# Design review: a minibinder against an allene oxide cyclase barrel-like protein

Target, an allene oxide cyclase barrel-like domain-containing protein from Micromonosporaceae: MYTRRNHLAGLGLGLVAGALAAPSPARARSAVELVAKRKKITLPDLPTPGLTYIATFDLTDPAGAGAGVAAASTSIVDVTLEGPVILSQVVLQLADGEIHYQRLLNRFGAYPRASVGAILGGTGAYAIARGDVQVTWPDQDTIKLALNLVEPST

Starting binder, 74 residues: GMNREKFRDFFKEQLKTNSSFKKQFDDLLKEANGGKEGFKDAEAYKKFFDYMVDKSFEYYKEWDEDPKYFKFNR

In silico complex, binder last:
């Protein structure tokens, strides 16, 4: 008898395991926009596969008001003729909690750049948040984040 | 950081040690050489190699540029 969340409300059965393809209840969505300005980066001299580097950021809202700080840990997974393959894990530390996201990026290209990350959760106000983040680099110094949060409704 | 010459050395090392990188290079060499796996002469190979280094380096510009950000111990 499982009492875990599943996509169906509800209810213990004699032992039928298996959540199934029932529609989920509607979830509240919210959009959060942030601008990250890089403070420092520990970029290795060579993009050698297996190395990890750290970047730190100040966060603002789009109007420039301070919103928090962030850190990214990026691992170089491989190198290709069209740039490195990286795995980037990011923590956004905001006034009301943390949001964690990550992404695999197949290569660096010329600016502007864009990618999508998965929101894996957070802390505080964001403890059960999920969703995605659109990550845009208009230039090497600026990162724009558009977080599309999906939170369970009460 | 890398300049173009340091990237060229890195590129050569990846050809020796990274099989997926080498396969990607060899496939493009074969396409450029009419489906054959090697060039007939060294000058044609050198032109192709140098072209590939230059094109590939465009994707590594983040390593090429000295960042404006503060780096400790630089």
């Amino acid at each position: 008898m499982y009492t875990r969340r599943n996509h169906l409300a509800g209810l213990g059965l004699g032992l039928v395991a298996g959540a199934l393809a029932a529609p989920s209840p509607a979830r509240a969505r919210s959009a959060v926009e942030l601008v990250a300005k890089r403070k420092k980066i520990t970029l290795p001299d060579l993009p050698t596969p297996g190395l990890t580097y750290i970047a730190t950021f100040d966060l603002t809202d789009p109007a420039g008001a301070g919103a928090g700080v962030a850190a990214a840990s990026t691992s170089i997974v491989d190198v290709t003729l069209e740039g490195p393959v990286i795995l980037s894990q990011v923590v956004l530390q905001l006034a009301d909690g943390e949001i964690h996201y990550q992404r695999l990026l197949n290569r660096f290209g010329a600016y502007p750049r864009a990618s999508v990350g998965a929101i894996l959760g957070g802390t505080g106000a964001y403890a059960i948040a999920r969703g995605d983040v659109q990550v845009t680099w208009p230039d090497q110094d600026t990162i724009k984040l558009a977080l599309n949060l999906v939170e369970p409704s009460t | 950081g890398m300049n173009r010459e340091k990237f060229r050395d890195f590129f050569k090392e990846q050809l020796k040690t990274n099989s997926s990188f080498k396969k990607q290079f060899d496939d493009l060499l074969k396409e450029a050489n009419g489906g054959k796996e090697g060039f007939k002469d060294a000058e044609a190979y050198k032109k192709f190699f140098d072209y590939m280094v230059d094109k590939s380096f465009e994707y590594y510009k983040e390593w090429d540029e000295d960042p404006k950000y503060f780096k400790f111990n630089r």

The site centres on two stretches of the target. One is a loop carrying L43, P44, D45, L46 and P47. The other runs from I76 to P84 and presents the nonpolar V79 and L81 between the acidic D78 and E82. Target F108 to R113, Q140 and D141 lie alongside.

The starting binder meets this surface with three helices. Helix 1 contributes F10, F11 and Q14, helix 2 contributes S20, F21 and Q24, and helix 3 supplies a run of contacts that includes S56, Y59, Y60, E62 and W63. All structures and binding effects described here come from computation, not experiment. Each mutant is compared with the current lead, initially the starting binder.

## Helix 3 across the target's loops

With E62D/W63L, both in helix 3, computed binding goes down sharply. Binder W63 lies against target L43, L46, P47, Y53, I76 and P84 and hydrogen-bonds to the backbone of P44. Leucine reaches only target L43 and F108, and its side chain cannot donate that bond. Binder D62 rests on target Y111, giving up the glutamate's salt bridge to R113, and the binder shifts on the site. Loss of the large ring is a likely cause, although the two changes are not separated.

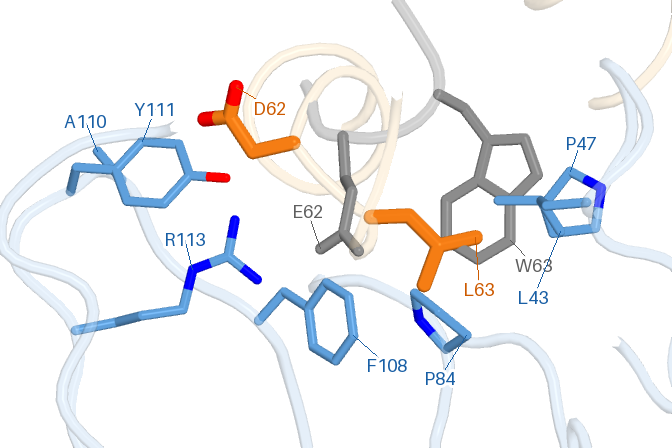
W63L/E62D near target L43, F108, Y111 and R113, with the old binder laid onto the new pose, old side chains gray, new ones orange and target residues blue. Here and below, any dashes link polar atoms that lie close in one sampled model; the description keeps to bonds found in a majority of the models.

M52Q, earlier in helix 3, is predicted to improve binding. The methionine only grazes target L81, whereas the glutamine settles against it. Elsewhere, binder K6 gains a salt bridge to target D45, binder L28 meets target L81, and binder W63 adds packing against target P44. Glutamine makes no hydrogen bond to the target, so the benefit may come from small adjustments across the interface. This mutant becomes the current lead.

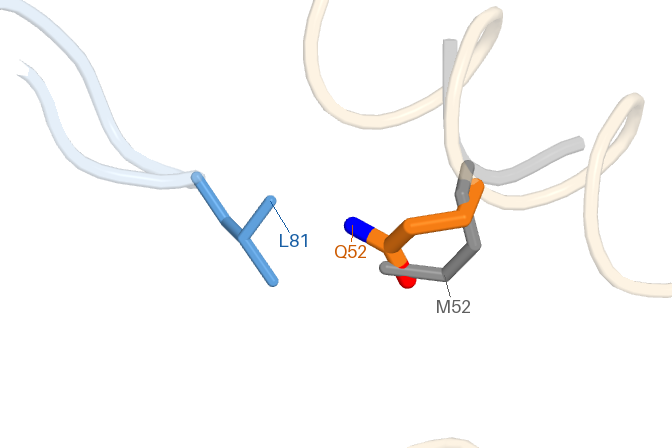
M52Q beside target L81.

For L28Y/Y60E, in helices 2 and 3, the predicted effect is strongly negative. Binder Y60 spans target P47, V79, G83 and P84 and hydrogen-bonds to the backbones of T80 and G83. Glutamate retains only the P47 contact and brings a charge to a largely nonpolar spot. Binder Y28 keeps target L81 and adds packing and a hydrogen bond with E82, so the contacts point to position 60 as the more likely source of harm.

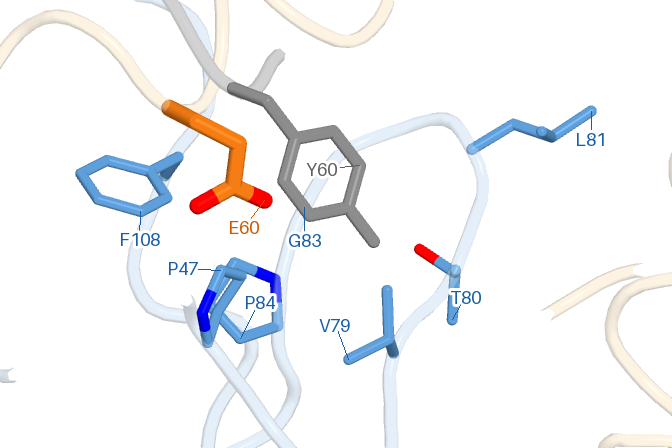
Y60E among target P47, V79, T80, G83 and P84.

Predicted affinity increases with P67V, further along helix 3. The proline has no consistent contact with the target, while valine lies against target L43 and D45. Binder Q14 also picks up target P49, although binder K6 loses its salt bridge and Q52 eases off target L81. A small branched side chain plausibly suits the exposed leucine, and removing proline may also relax the local backbone. The current lead now carries M52Q/P67V.

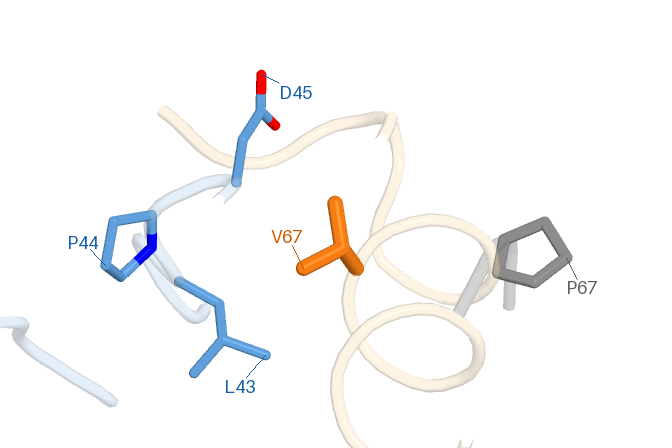
P67V beside target L43, P44 and D45, with the old binder laid onto the new pose.

## The faces of helices 2 and 3

F21I, in helix 2, is predicted to be highly deleterious. Phenylalanine covers target V79, T80 and L81, but isoleucine reaches only the first two. The effect spreads: binder F10 loses target P47 and V79, and binder M2 loses target L46. New contacts from binder N18 and Y59 do not compensate. Hydrophobicity alone therefore seems insufficient here, and the flat ring may both cover L81 and support neighbouring binder side chains.

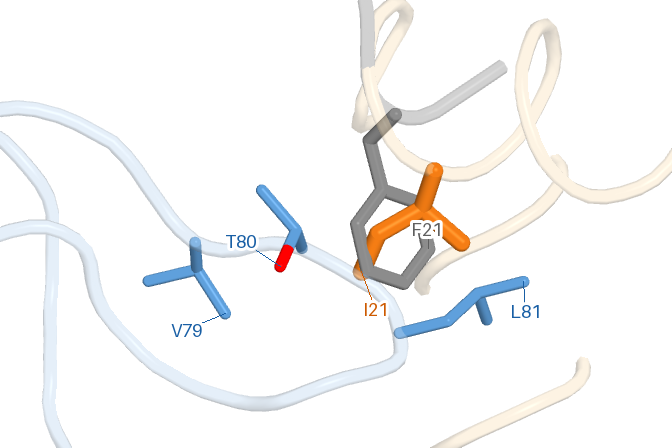
F21I against target V79, T80 and L81.

The helix 3 pair S56W/W63R is predicted to impair binding severely. Binder W56 still touches target L81 but lacks the serine's hydrogen bond to its backbone. Binder R63 contacts only target F108, abandoning the tryptophan's broad nonpolar patch and its bond to P44. The binder moves, and its Y60 loses target P47. Either change could be costly, since one adds bulk at a close polar contact and the other replaces a well-packed ring with a charge.

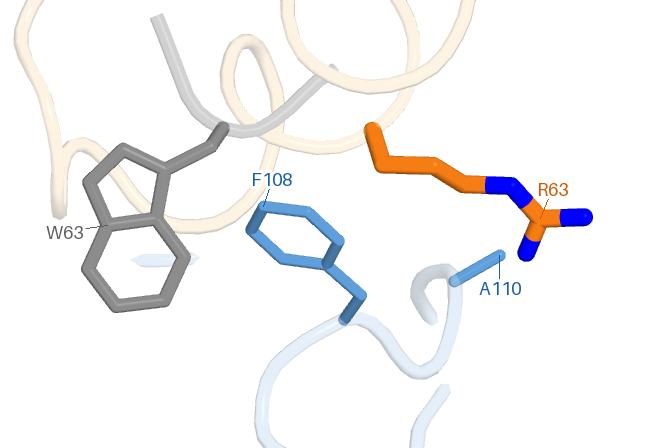
W63R near target F108 and A110, with the old binder laid onto the new pose.

## Helix 1 beside target V79

Q14K/Q52M alters helix 1 and restores the original methionine in helix 3, and computed binding goes down. Binder Q14 touches target P49 and V79, whereas lysine keeps only V79. Binder position 52 merely brushes target L81 with either residue, but binder L28 loses the L81 contact that arrived with M52Q. The decline could reflect the reversal of that earlier gain, the lysine, or both.

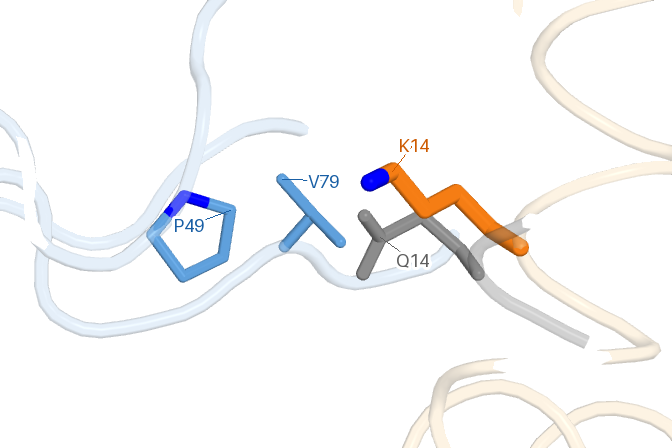
Q14K beside target P49 and V79.

F10Y/E65A, in helices 1 and 3, is predicted to be neutral. Binder Y10 stays on target L46 and P47 and gains a hydrogen bond to the P47 backbone, but loses V79. Binder Q14 and L28 also let go of target P49 and L81, respectively. Position 65 hardly reaches target Q140 in either form. The new bond may simply offset the lost packing, and neither change is kept.

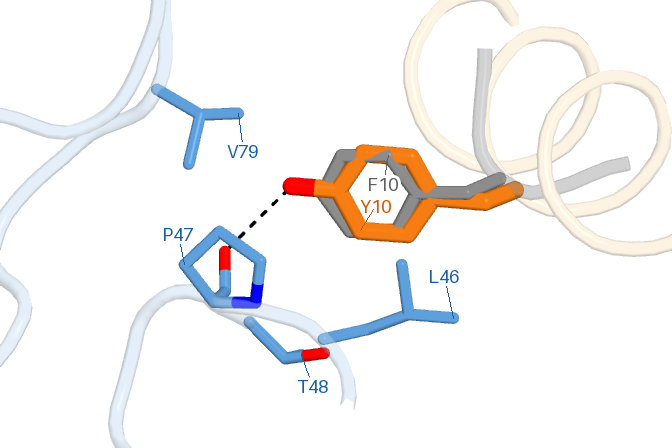
F10Y among target L46, P47, T48 and V79.

Predicted affinity decreases steeply with Q14F. Phenylalanine touches the same target residues as glutamine, P49 and V79, so its own contacts do not explain the result. Nearby, however, binder F10 loses target P47 and V79, and binder N18 loses its hydrogen bond to target D78. One reading is that the rigid ring crowds its neighbours out of place. The current lead remains M52Q/P67V.

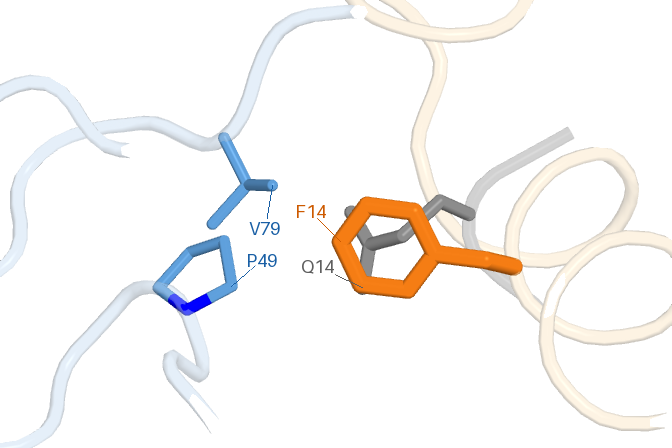
Q14F beside target P49 and V79.

## Helix 3 and the ends of the binder

For E62P/R74Q, in helix 3 and at the C-terminus, the predicted effect is positive. Binder P62 keeps target G109 but gives up A110 and the salt bridge to R113. Binder R74 rests on target K40, while glutamine only skims K39, K40 and I41. These reduced contacts do not account for the gain. Proline may favor a useful local backbone shape, or removing arginine may ease repulsion from the target's lysines, but neither change is tested alone. Both join the current lead.

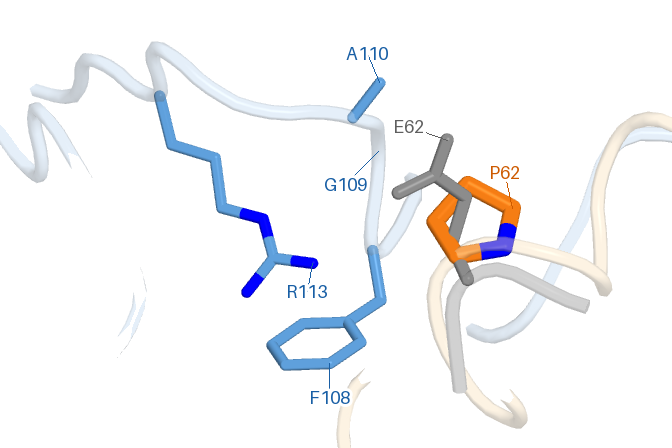
E62P near target F108, G109, A110 and R113.

W63Y leaves computed binding about where it was. Tyrosine preserves the hydrogen bond to the target's P44 backbone and the packing on L43, P47 and F108. It adds target L46 but no longer reaches Y53, I76 or P84. Set against the leucine and arginine mutants, this suggests that an aromatic ring with a hydrogen-bond donor matters more than the full reach of tryptophan. The current lead keeps W63.

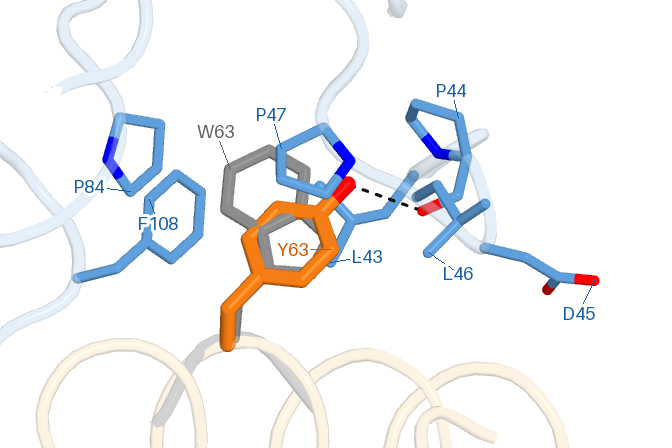
W63Y among target L43, P44, L46, P47 and F108.

In the binder's N-terminal loop, M2I is predicted to be neutral. Methionine and isoleucine both lie against target L46, a simple nonpolar contact that apparently accepts either a straight or a branched side chain. The change is not carried forward.

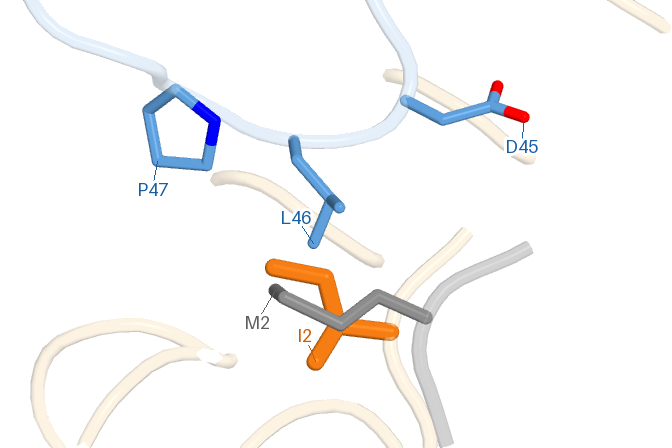
M2I near target D45, L46 and P47.

Back in helix 3, Y60D has a large negative predicted effect. Aspartate scarcely reaches target P47 and loses the tyrosine's packing on G83 and P84, along with its hydrogen bonds to the T80 and G83 backbones. Binder Q14, S56 and F70 also lose packing on target V79, L81 and L43, respectively. This single change isolates position 60 and agrees with the earlier glutamate mutant: a smaller, acidic side chain seems unable to bridge the two stretches of the target.

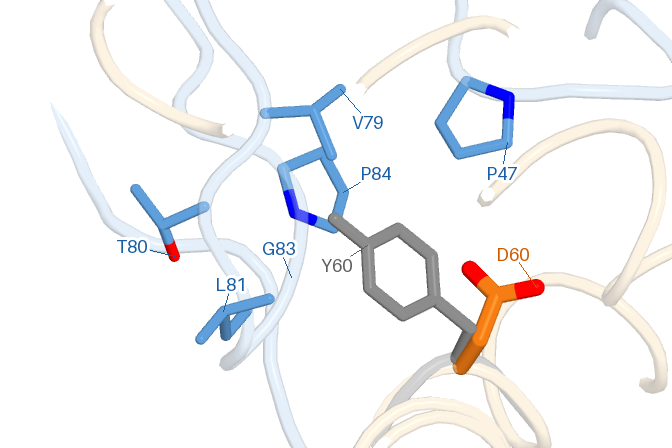
Y60D among target P47, T80, G83 and P84.

Predicted affinity is essentially unchanged by Y59H, one position earlier. Histidine lies against target E82 just as tyrosine does, so the smaller ring appears sufficient for this contact. Y59 stays in the current lead.

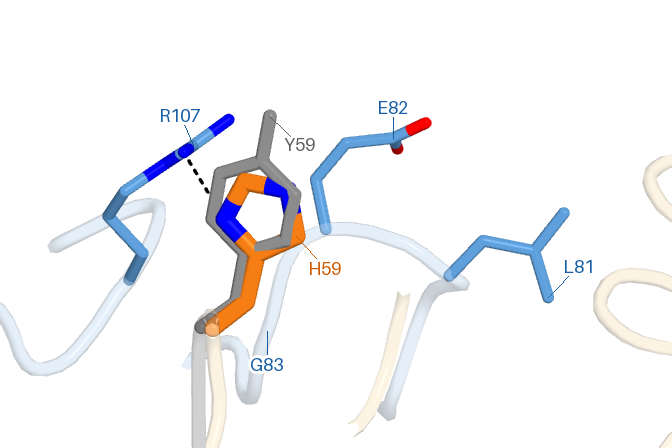
Y59H near target L81, E82, G83 and R107.

With W63Y/E65D, computed binding holds roughly level. Binder Y63 again sits on target L43, L46, P47 and F108 and bonds to the P44 backbone. Binder E65 has no stable target contact, and aspartate makes only a glancing one with Q140. The result supports tyrosine as an alternative at 63 and suggests that position 65 contributes little. Neither change is adopted.

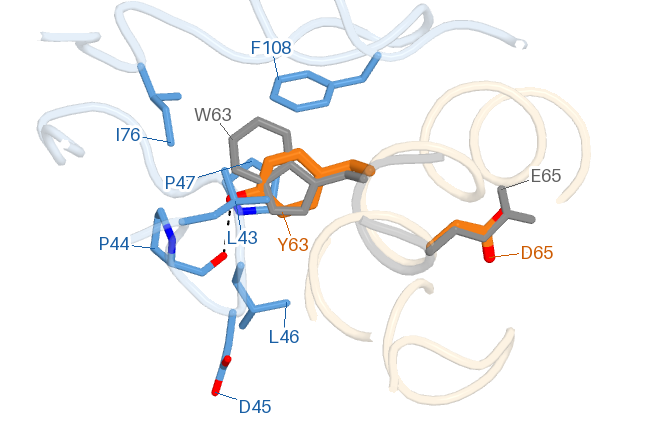
W63Y/E65D with target L43, P44, L46, P47 and F108.

M2Y is predicted neither to improve nor to impair binding appreciably. Tyrosine retains the contact with target L46 and extends to D45. The extra contact may count for little because it comes from a potentially mobile end of the binder. Methionine is retained.

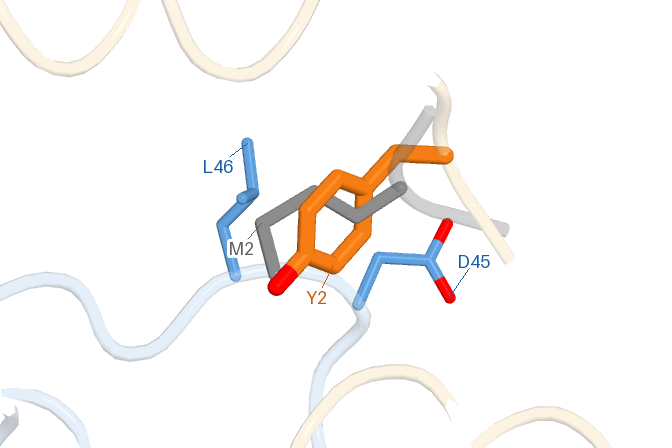
M2Y beside target D45 and L46.

## The interface as a whole

The best design carries M52Q/E62P/P67V/R74Q. Its predicted binding is far better than that of the starting binder, and its interface is modelled with confidence.

Final binder: GMNREKFRDFFKEQLKTNSSFKKQFDDLLKEANGGKEGFKDAEAYKKFFDYQVDKSFEYYKPWDEDVKYFKFNQ

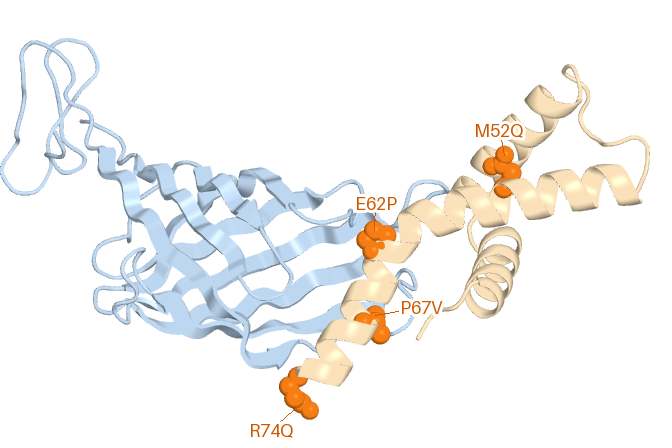
The final complex, with the target pale blue, the binder pale orange and side chains that differ from the start shown as orange spheres.

The predictions favor an aromatic core at binder positions 21, 60 and 63. Phenylalanine at 21 covers target V79 to L81. Tyrosine at 60 links target P47 to G83 and P84 while bonding to the T80 and G83 backbones. Tryptophan or tyrosine at 63 covers target L43, P47 and F108 and bonds to the P44 backbone.

Around that core, the final model has hydrogen bonds from binder N18 and S20 to target D78, from binder Q24 to target L81 and E82, and from binder S56 to the L81 backbone. Binder D66 and K71 form salt bridges with target R113 and D45, respectively. None of these polar positions is tested alone. The predictions also favor glutamine at binder positions 14 and 52, valine at 67, and P62 together with Q74, while positions 2, 10, 59 and 65 tolerate the substitutions tried.

Computed binding argues against an acidic residue at 60, isoleucine in place of the ring at 21, and phenylalanine at 14. On the less direct evidence of paired changes, it also argues against leucine or arginine at 63, tryptophan at 56 and lysine at 14. Above all, the predictions favor rings that cover this target's exposed leucines and prolines, with polar groups placed to meet its loop backbones.